Substitutions in a nanobody directed at a Rhodovulum DUF2004 protein

The target was a DUF2004 domain-containing protein from Rhodovulum, and the sequence used may represent a single domain. The site lay mainly on β-strands, bordered by loops and a helical segment.

Target sequence: METTAFGTIRLEDGQAMLPVGPGLLRPAGLDLLATVGDRAAMTAAAAFLDALPRHLETVRGHLLDGLDTEPARYAGLFPELACKSAVSADALWNSLALQSVWTDDTGTVTLDFAVDGAEQGPTLSAAFALDGTLKGLAVRP

Starting nanobody (VHH) sequence: QLQLVESGGGLVQAGGSMRLSCAASRNVSNFALGWHRQAPGKQRELVAKIKYESPYYADSVKGRFTISRDNTKNTVYLQMNSLKVEDTAVYYCAARRLRTLKTYWGQGTQVTVSS

In silico complex, binder last:
């Protein structure tokens, strides 16, 4: 699969490691297995990856709004919210690392985030359409 | 280290059903879980996998097999219905971290489908 941001990505069973690149400070898992049989969907997935920094800004904006309006929704992800810490919303965003990017057979691209350095625990999942439209955020325990 | 232990294999008649289980030694909620199989003289092939609640199936098993997981028990299941002789293989449980491609494998369980 050809991308501008990450170069040529070699998929095995629809999977690869995304190297460090635009919007990605650490390697992340890529899983396109549900998509590899659809040429148009693969082209859209490549374009999605080339716009990763923009998608991350979209996730950041929605998370910051959610932390302001519905902080209880994110308390499981950020223990600082339970302690009434003075930690800023930007500091909470910056504590997250993108772990994986994956597609399903409904045309959804999901970005999974976890607190950097955490081996276990909850994740923030951001669901996008392949065209880059954000469908929503979810905290998964 | 992550350990995976399969159970539930055995002998079954064609058209029958069987349920495989795989217990993990630690929390696997951040893992993709799956089942692979290997028939004698053939390469190991993916049968099914599940990432969170999103399953994927090989074409040869779609509509006959169902993968599920119970994260409170650190267990993944494979419900196999309408079994065919061609499903005869050693079935392996697999777990893969979401942020890496490192795969942990179980020891395998034999499934034999007799006609």

Residues are numbered sequentially along each chain, not by an antibody scheme. In the starting design, CDR2 faced target Asp31, Leu33, Trp102, Asp112 and Arg140, CDR3 reached target Gln15 to Met17 and Gln99, and CDR1 met the target loop around Gln120. All structures and binding outcomes here were computed, and none came from an assay. Each mutant was compared with its parent, the best design up to that point.

The first mutant carried R99A in CDR3, where the arginine had rested against target Gln99. The substitution was predicted to boost binding greatly, and this mutant became the parent. Alanine kept that contact, while binder Arg96 settled against target Gln15 and binder Leu98 against target Trp102. The long arginine had probably hindered the seating of the loop.

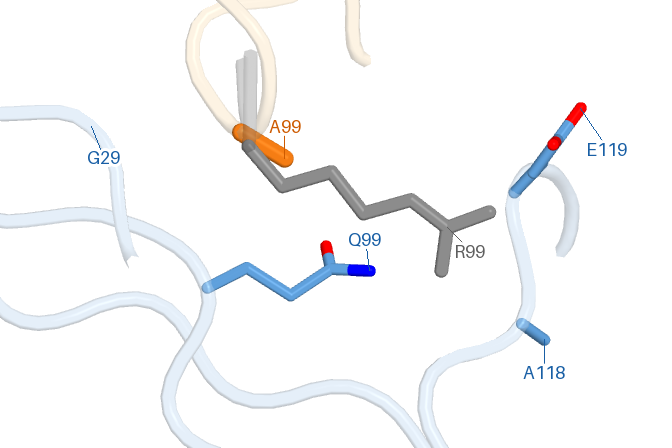
R99A near target Gly29, Gln99 and Glu119, with the old side chain in gray, the new one in orange and target residues in blue. Only one of the repeated predictions is pictured each time, with dashes for its possible hydrogen bonds; the discussion ignores those that don't recur across predictions.

K49H replaced a CDR2 lysine that formed a salt bridge with target Asp31 and lay against target Leu33. Predicted affinity was lower. Histidine preserved the leucine contact but not the salt bridge, as might be expected of a shorter, mostly neutral side chain. Binder Lys51 and Arg96 paired with the aspartate instead, apparently without making up the loss.

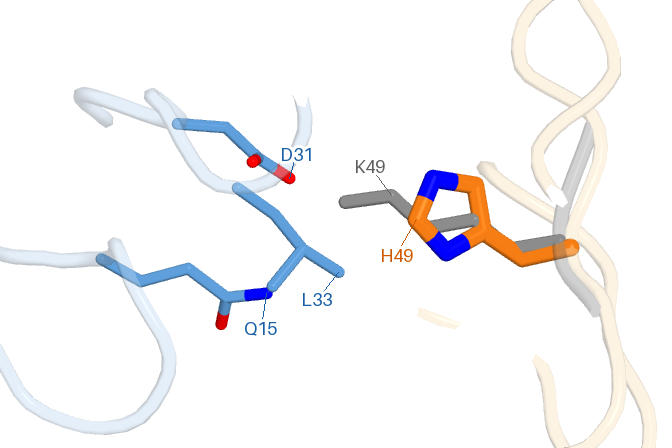
K49H with target Gln15, Asp31 and Leu33.

S54N altered a CDR2 serine that sat against target Trp102. The modelled interaction became much weaker. Asparagine still met the tryptophan and even added a hydrogen bond to target Asp104, so the contacts did not explain the result. The position may have little room for a larger side chain.

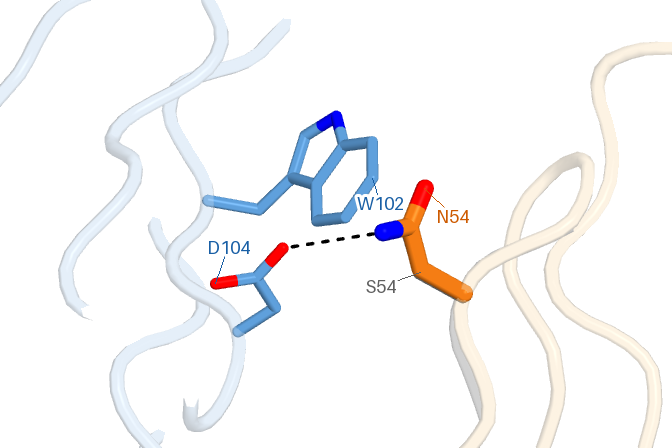
S54N beside target Trp102 and Asp104.

R26Y and Y52V were made together. In CDR1, Arg26 had only grazed target Gln120, whereas Tyr52 in CDR2 had contacted target Trp102, Asp112 and Arg140 and hydrogen-bonded to target Asp112 and Thr123. This mutant ranked far lower. The new tyrosine lay against target Gln120, but valine retained only the tryptophan and arginine contacts, and binder Glu53 lost its salt bridge to target Arg140. Removing the ring and hydroxyl at position 52 was the likelier cause, although neither substitution was tested alone.

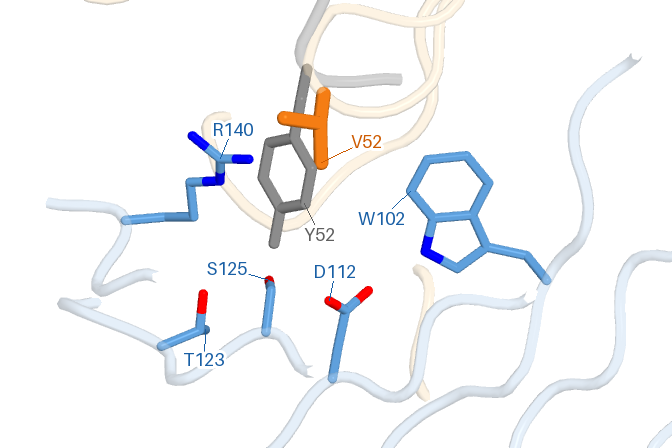
Y52V among target Trp102, Asp112, Thr123 and Arg140.

Y52I changed the same tyrosine and was paired with L101W, at a CDR3 leucine that covered target Gln15, Ala16 and Met17. By the model, the mutant was far less likely to bind. It could not be placed reliably on the target, leaving its contacts unknown. Loss of the tyrosine, the bulk of tryptophan or both may have been responsible.

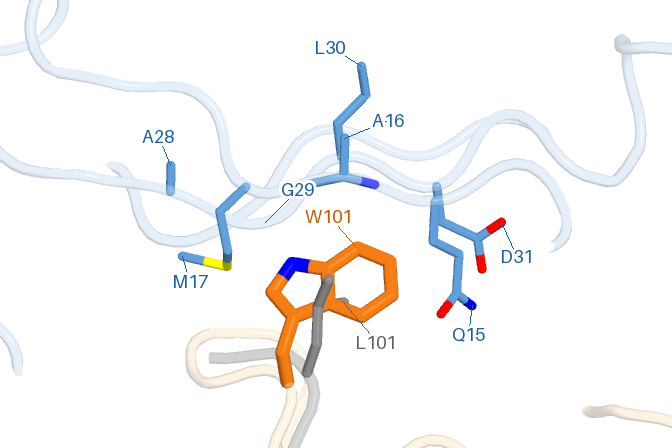
L101W, laid onto the parent's pose, with target Gln15 to Met17 and Ala28 to Asp31.

Y56N exchanged the CDR2 tyrosine that leaned on Leu33 and Ala34 of the target helix. This was predicted to diminish binding sharply. Asparagine hardly reached either residue, and elsewhere binder Leu98 parted from target Trp102. The nonpolar helical patch seemed to need a broad surface that a small amide could not supply.

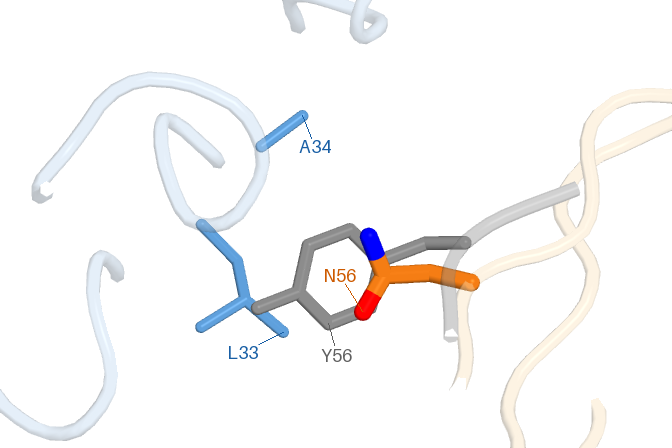
Y56N next to target Leu33 and Ala34.

R96K modified a CDR3 arginine that lay along target Gln15 and hydrogen-bonded to it. The mutant ranked lower than the parent. Lysine maintained both interactions, but binder Leu98 lost contact with target Trp102, as did binder Leu101 with target Gln15. Since the charge was conserved, a shift in the surrounding loop was a plausible cause.

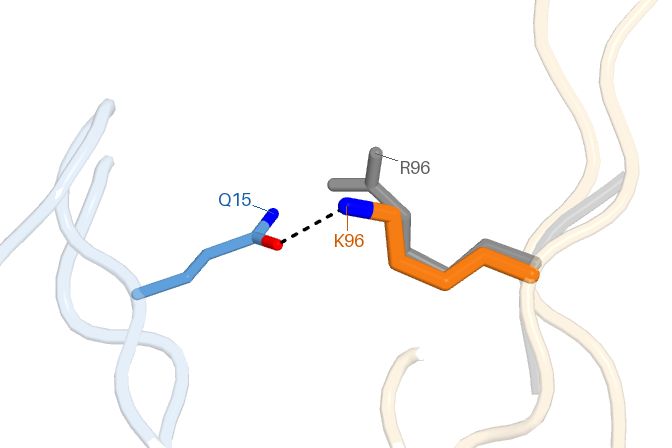
R96K with target Gln15.

The next mutant combined P55A, R97D and T100K. Binder Pro55 and Thr100 had made marginal contact with target Asp105 and Met17, respectively, while binder Arg97 had rested on target Glu119 and hydrogen-bonded to its backbone. Predicted affinity was much lower. Contacts at positions 55 and 100 remained marginal, the aspartate found no stable partner, and binder Leu101 left target Gln15. The effects could not be separated, and replacing the proline or threonine might have altered loop shape.

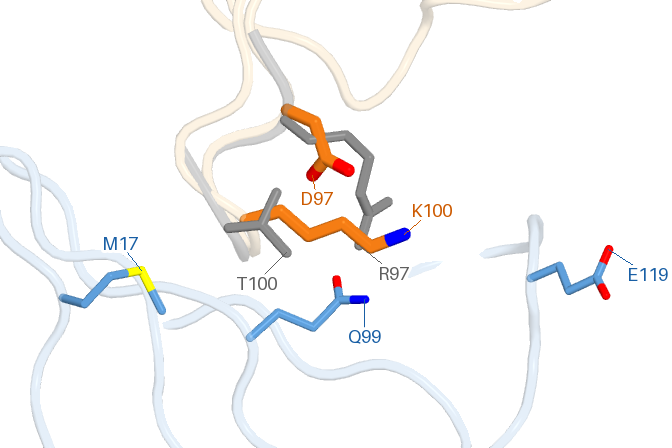
R97D and T100K near target Met17, Gln99 and Glu119.

A99D put a charge in place of the binder alanine adjoining target Gln99. The modelled interaction weakened. Aspartate held that contact and gained a backbone-to-backbone hydrogen bond with target Gly29, but binder Tyr52 lost its hydrogen bonds to target Asp112 and Thr123. Accommodating the carboxylate may have shifted the nanobody at the expense of CDR2.

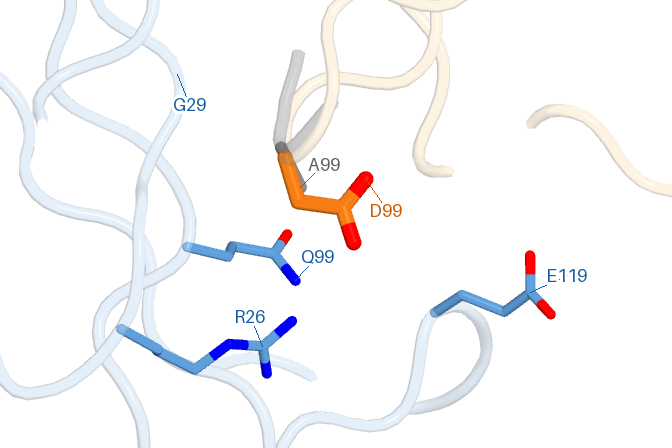
A99D with target Arg26, Gly29, Gln99 and Glu119.

T100L replaced the CDR3 threonine that brushed target Met17. The resulting design ranked far below the parent. Leucine lay against target Glu119 instead, and the neighbouring binder Leu101 came away from target Gln15 and Ala16. Together with the mutant containing T100K, this suggested that threonine helped position the loop despite making little contact itself.

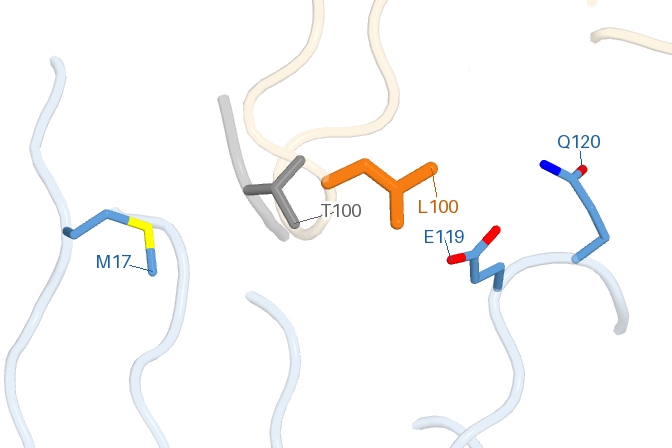
T100L near target Met17, Glu119 and Gln120.

L101I swapped the binder leucine spanning target Gln15, Ala16 and Met17 for its isomer. Binding was predicted to diminish greatly. Isoleucine reached only the methionine, and binder Arg96 and Leu98 lost their packing against target Gln15 and Trp102, respectively. Branching next to the backbone probably fitted this strand poorly, even with size and hydrophobicity conserved.

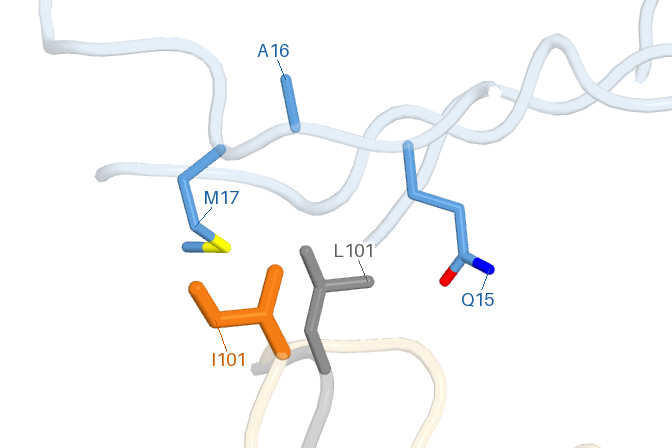
L101I beside target Gln15, Ala16 and Met17.

R96Y, R97K and L98I changed consecutive CDR3 residues. The arginines had engaged target Gln15 and Glu119, and the leucine had touched target Asp31, Ser100 and Trp102. Predicted affinity was about the same, and the parent was retained. Tyrosine made no lasting contact, lysine preserved the backbone hydrogen bond to target Glu119, and isoleucine added target Gly29 to the leucine's partners. Gains, including a hydrogen bond from binder Ser54 to target Asp104, may have offset the losses.

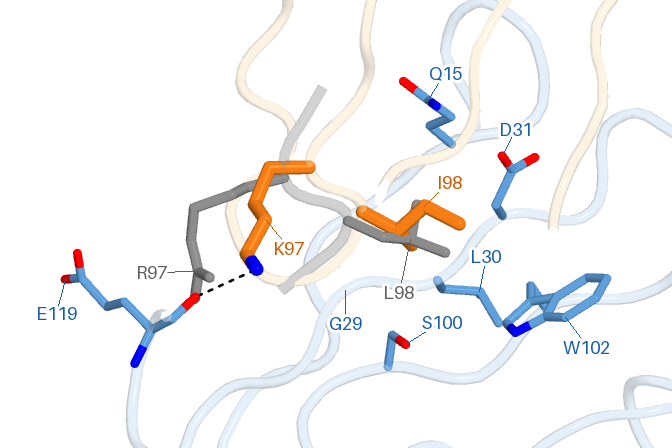
L98I and R97K with target Gly29, Asp31, Ser100, Trp102 and Glu119.

R96Q and R97D replaced those same arginines facing target Gln15 and Glu119. The mutant ranked about level with the parent and was not carried forward. Glutamine still hydrogen-bonded to target Gln15, while aspartate had no consistent partner. Neither positive charge appeared essential, which made R97D a less likely sole cause of the earlier decline with P55A and T100K.

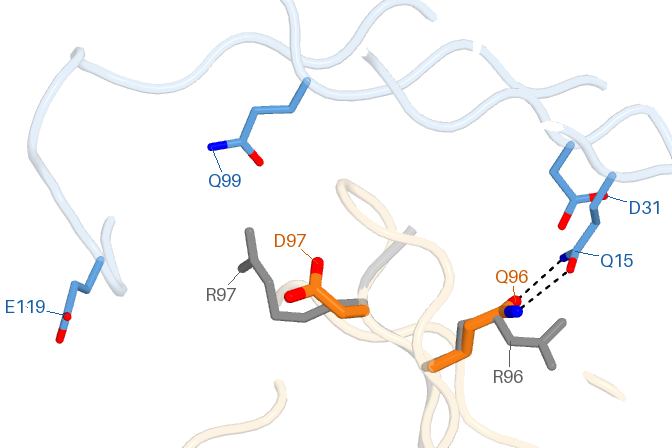
R96Q and R97D near target Gln15, Asp31, Gln99 and Glu119.

A32F, at a CDR1 alanine with no stable target contact, was combined with R96N, at the arginine on target Gln15. The modelled interaction grew stronger, and both substitutions passed into a new parent. Phenylalanine reached target Asp31 and Trp102, and asparagine kept the hydrogen bond to target Gln15. Binder Lys51 gained bonds to target Asp31 and the Thr103 backbone, although binder Tyr52 let go of target Asp112 and Thr123. The ring plausibly filled vacant space beside the tryptophan, but its contribution was not isolated.

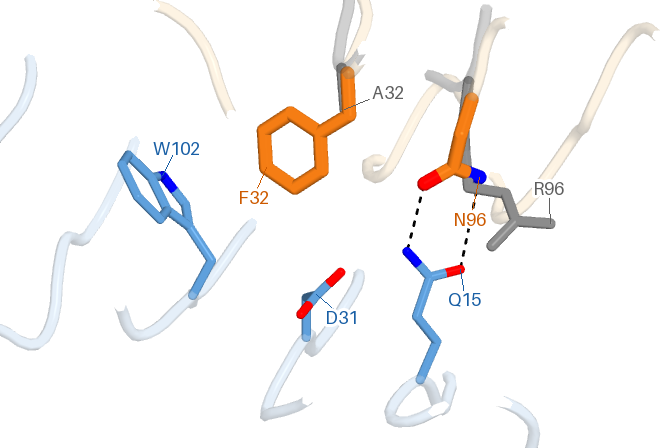
A32F and R96N with target Gln15, Asp31 and Trp102.

R97D, A99S and L101M were then introduced into CDR3. In the parent, the arginine hydrogen-bonded to the backbone of target Glu119, the alanine skimmed target Met17, Gly29 and Gln99, and the leucine covered target Gln15 to Met17. This mutant was more likely to bind, by the model, and became the parent. Aspartate made no persistent contact, serine sat against target Gln99, and methionine covered the same stretch as leucine. Binder Tyr52 regained its hold on target Asp112, and binder Lys51 moved its salt bridge there from target Asp31. The substitutions may jointly have improved the seating of CDR2.

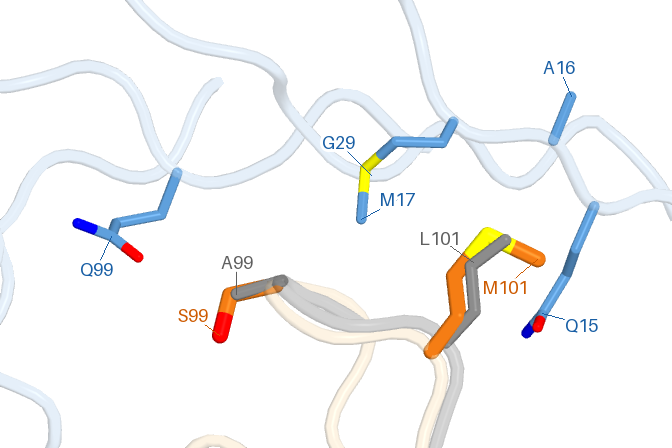
L101M and A99S with target Gln15 to Met17, Gly29 and Gln99.

L33M, at a binder leucine that did not engage the target, accompanied S99A and M101L, at the residues on target Gln99 and Gln15 to Met17. The modelled interaction was essentially unchanged, so the parent stayed. The new methionine also lacked a stable contact, while alanine and leucine kept their predecessors' partners. Alanine and leucine thus appeared about as suitable as serine and methionine at these positions.

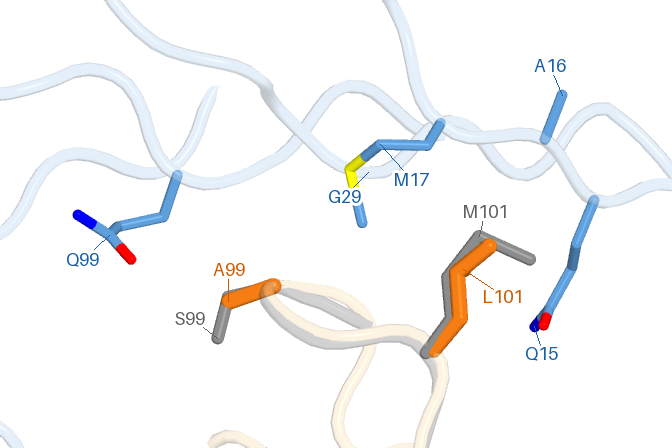
M101L and S99A near target Gln15 to Met17, Gly29 and Gln99.

N30H replaced a CDR1 asparagine that hydrogen-bonded to the backbone of target Gly121. Predicted affinity remained similar, and the substitution was not kept. Histidine retained that bond, added others to target Thr123 and the Pro141 backbone, and lay against target Arg140. However, binder Tyr52 separated from target Asp112, and binder Ser54 lost its hydrogen bond to target Asp104. The gains in CDR1 were probably cancelled in CDR2.

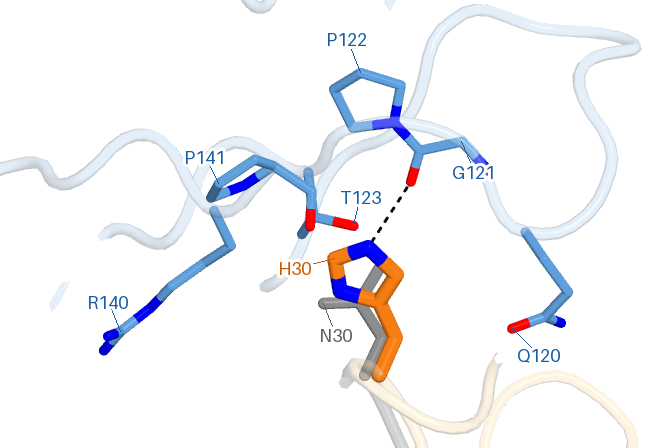
N30H among target Gly121, Thr123, Arg140 and Pro141.

The best design overall differed from the start by A32F, R96N, R97D, R99S and L101M. It ranked far higher than the starting nanobody, and its interface was predicted with confidence.

Final sequence: QLQLVESGGGLVQAGGSMRLSCAASRNVSNFFLGWHRQAPGKQRELVAKIKYESPYYADSVKGRFTISRDNTKNTVYLQMNSLKVEDTAVYYCAANDLSTMKTYWGQGTQVTVSS

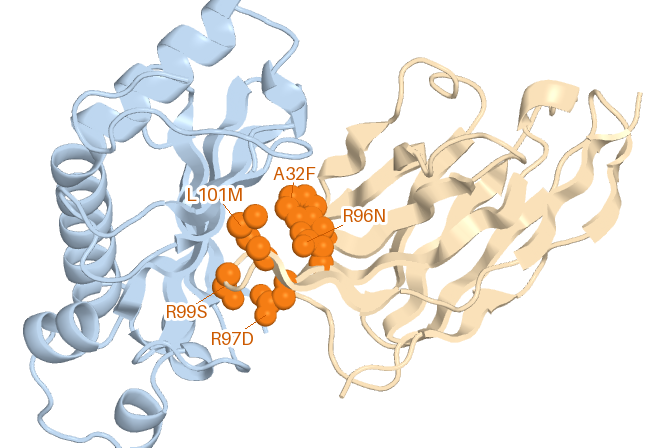
The final complex, with the target in pale blue, the binder in pale orange and side chains that differ from the start as orange spheres.

Overall, the predictions favored a binder that surrounded target Trp102 with aromatic rings at positions 32 and 52, an aliphatic side chain at 98 and a small serine at 54. Around this core they favored complementary charges, with binder Lys49, Lys51 and Glu53 opposite target Asp31, Asp112 and Arg140, respectively. Binder Tyr56 suited the nonpolar helical patch, and leucine or methionine at 101 suited the target strand from Gln15 to Met17. Small, uncharged residues were preferred at 99 and threonine at 100, while an amide at 96 could hydrogen-bond to target Gln15 and position 97 needed no contact.

The predictions disfavored histidine at binder position 49, asparagine at 54 or 56, lysine at 96, arginine or aspartate at 99, leucine at 100 and isoleucine at 101. Valine or isoleucine at 52, lysine at 100 and tryptophan at 101 also appeared best avoided, although these were seen only alongside other substitutions.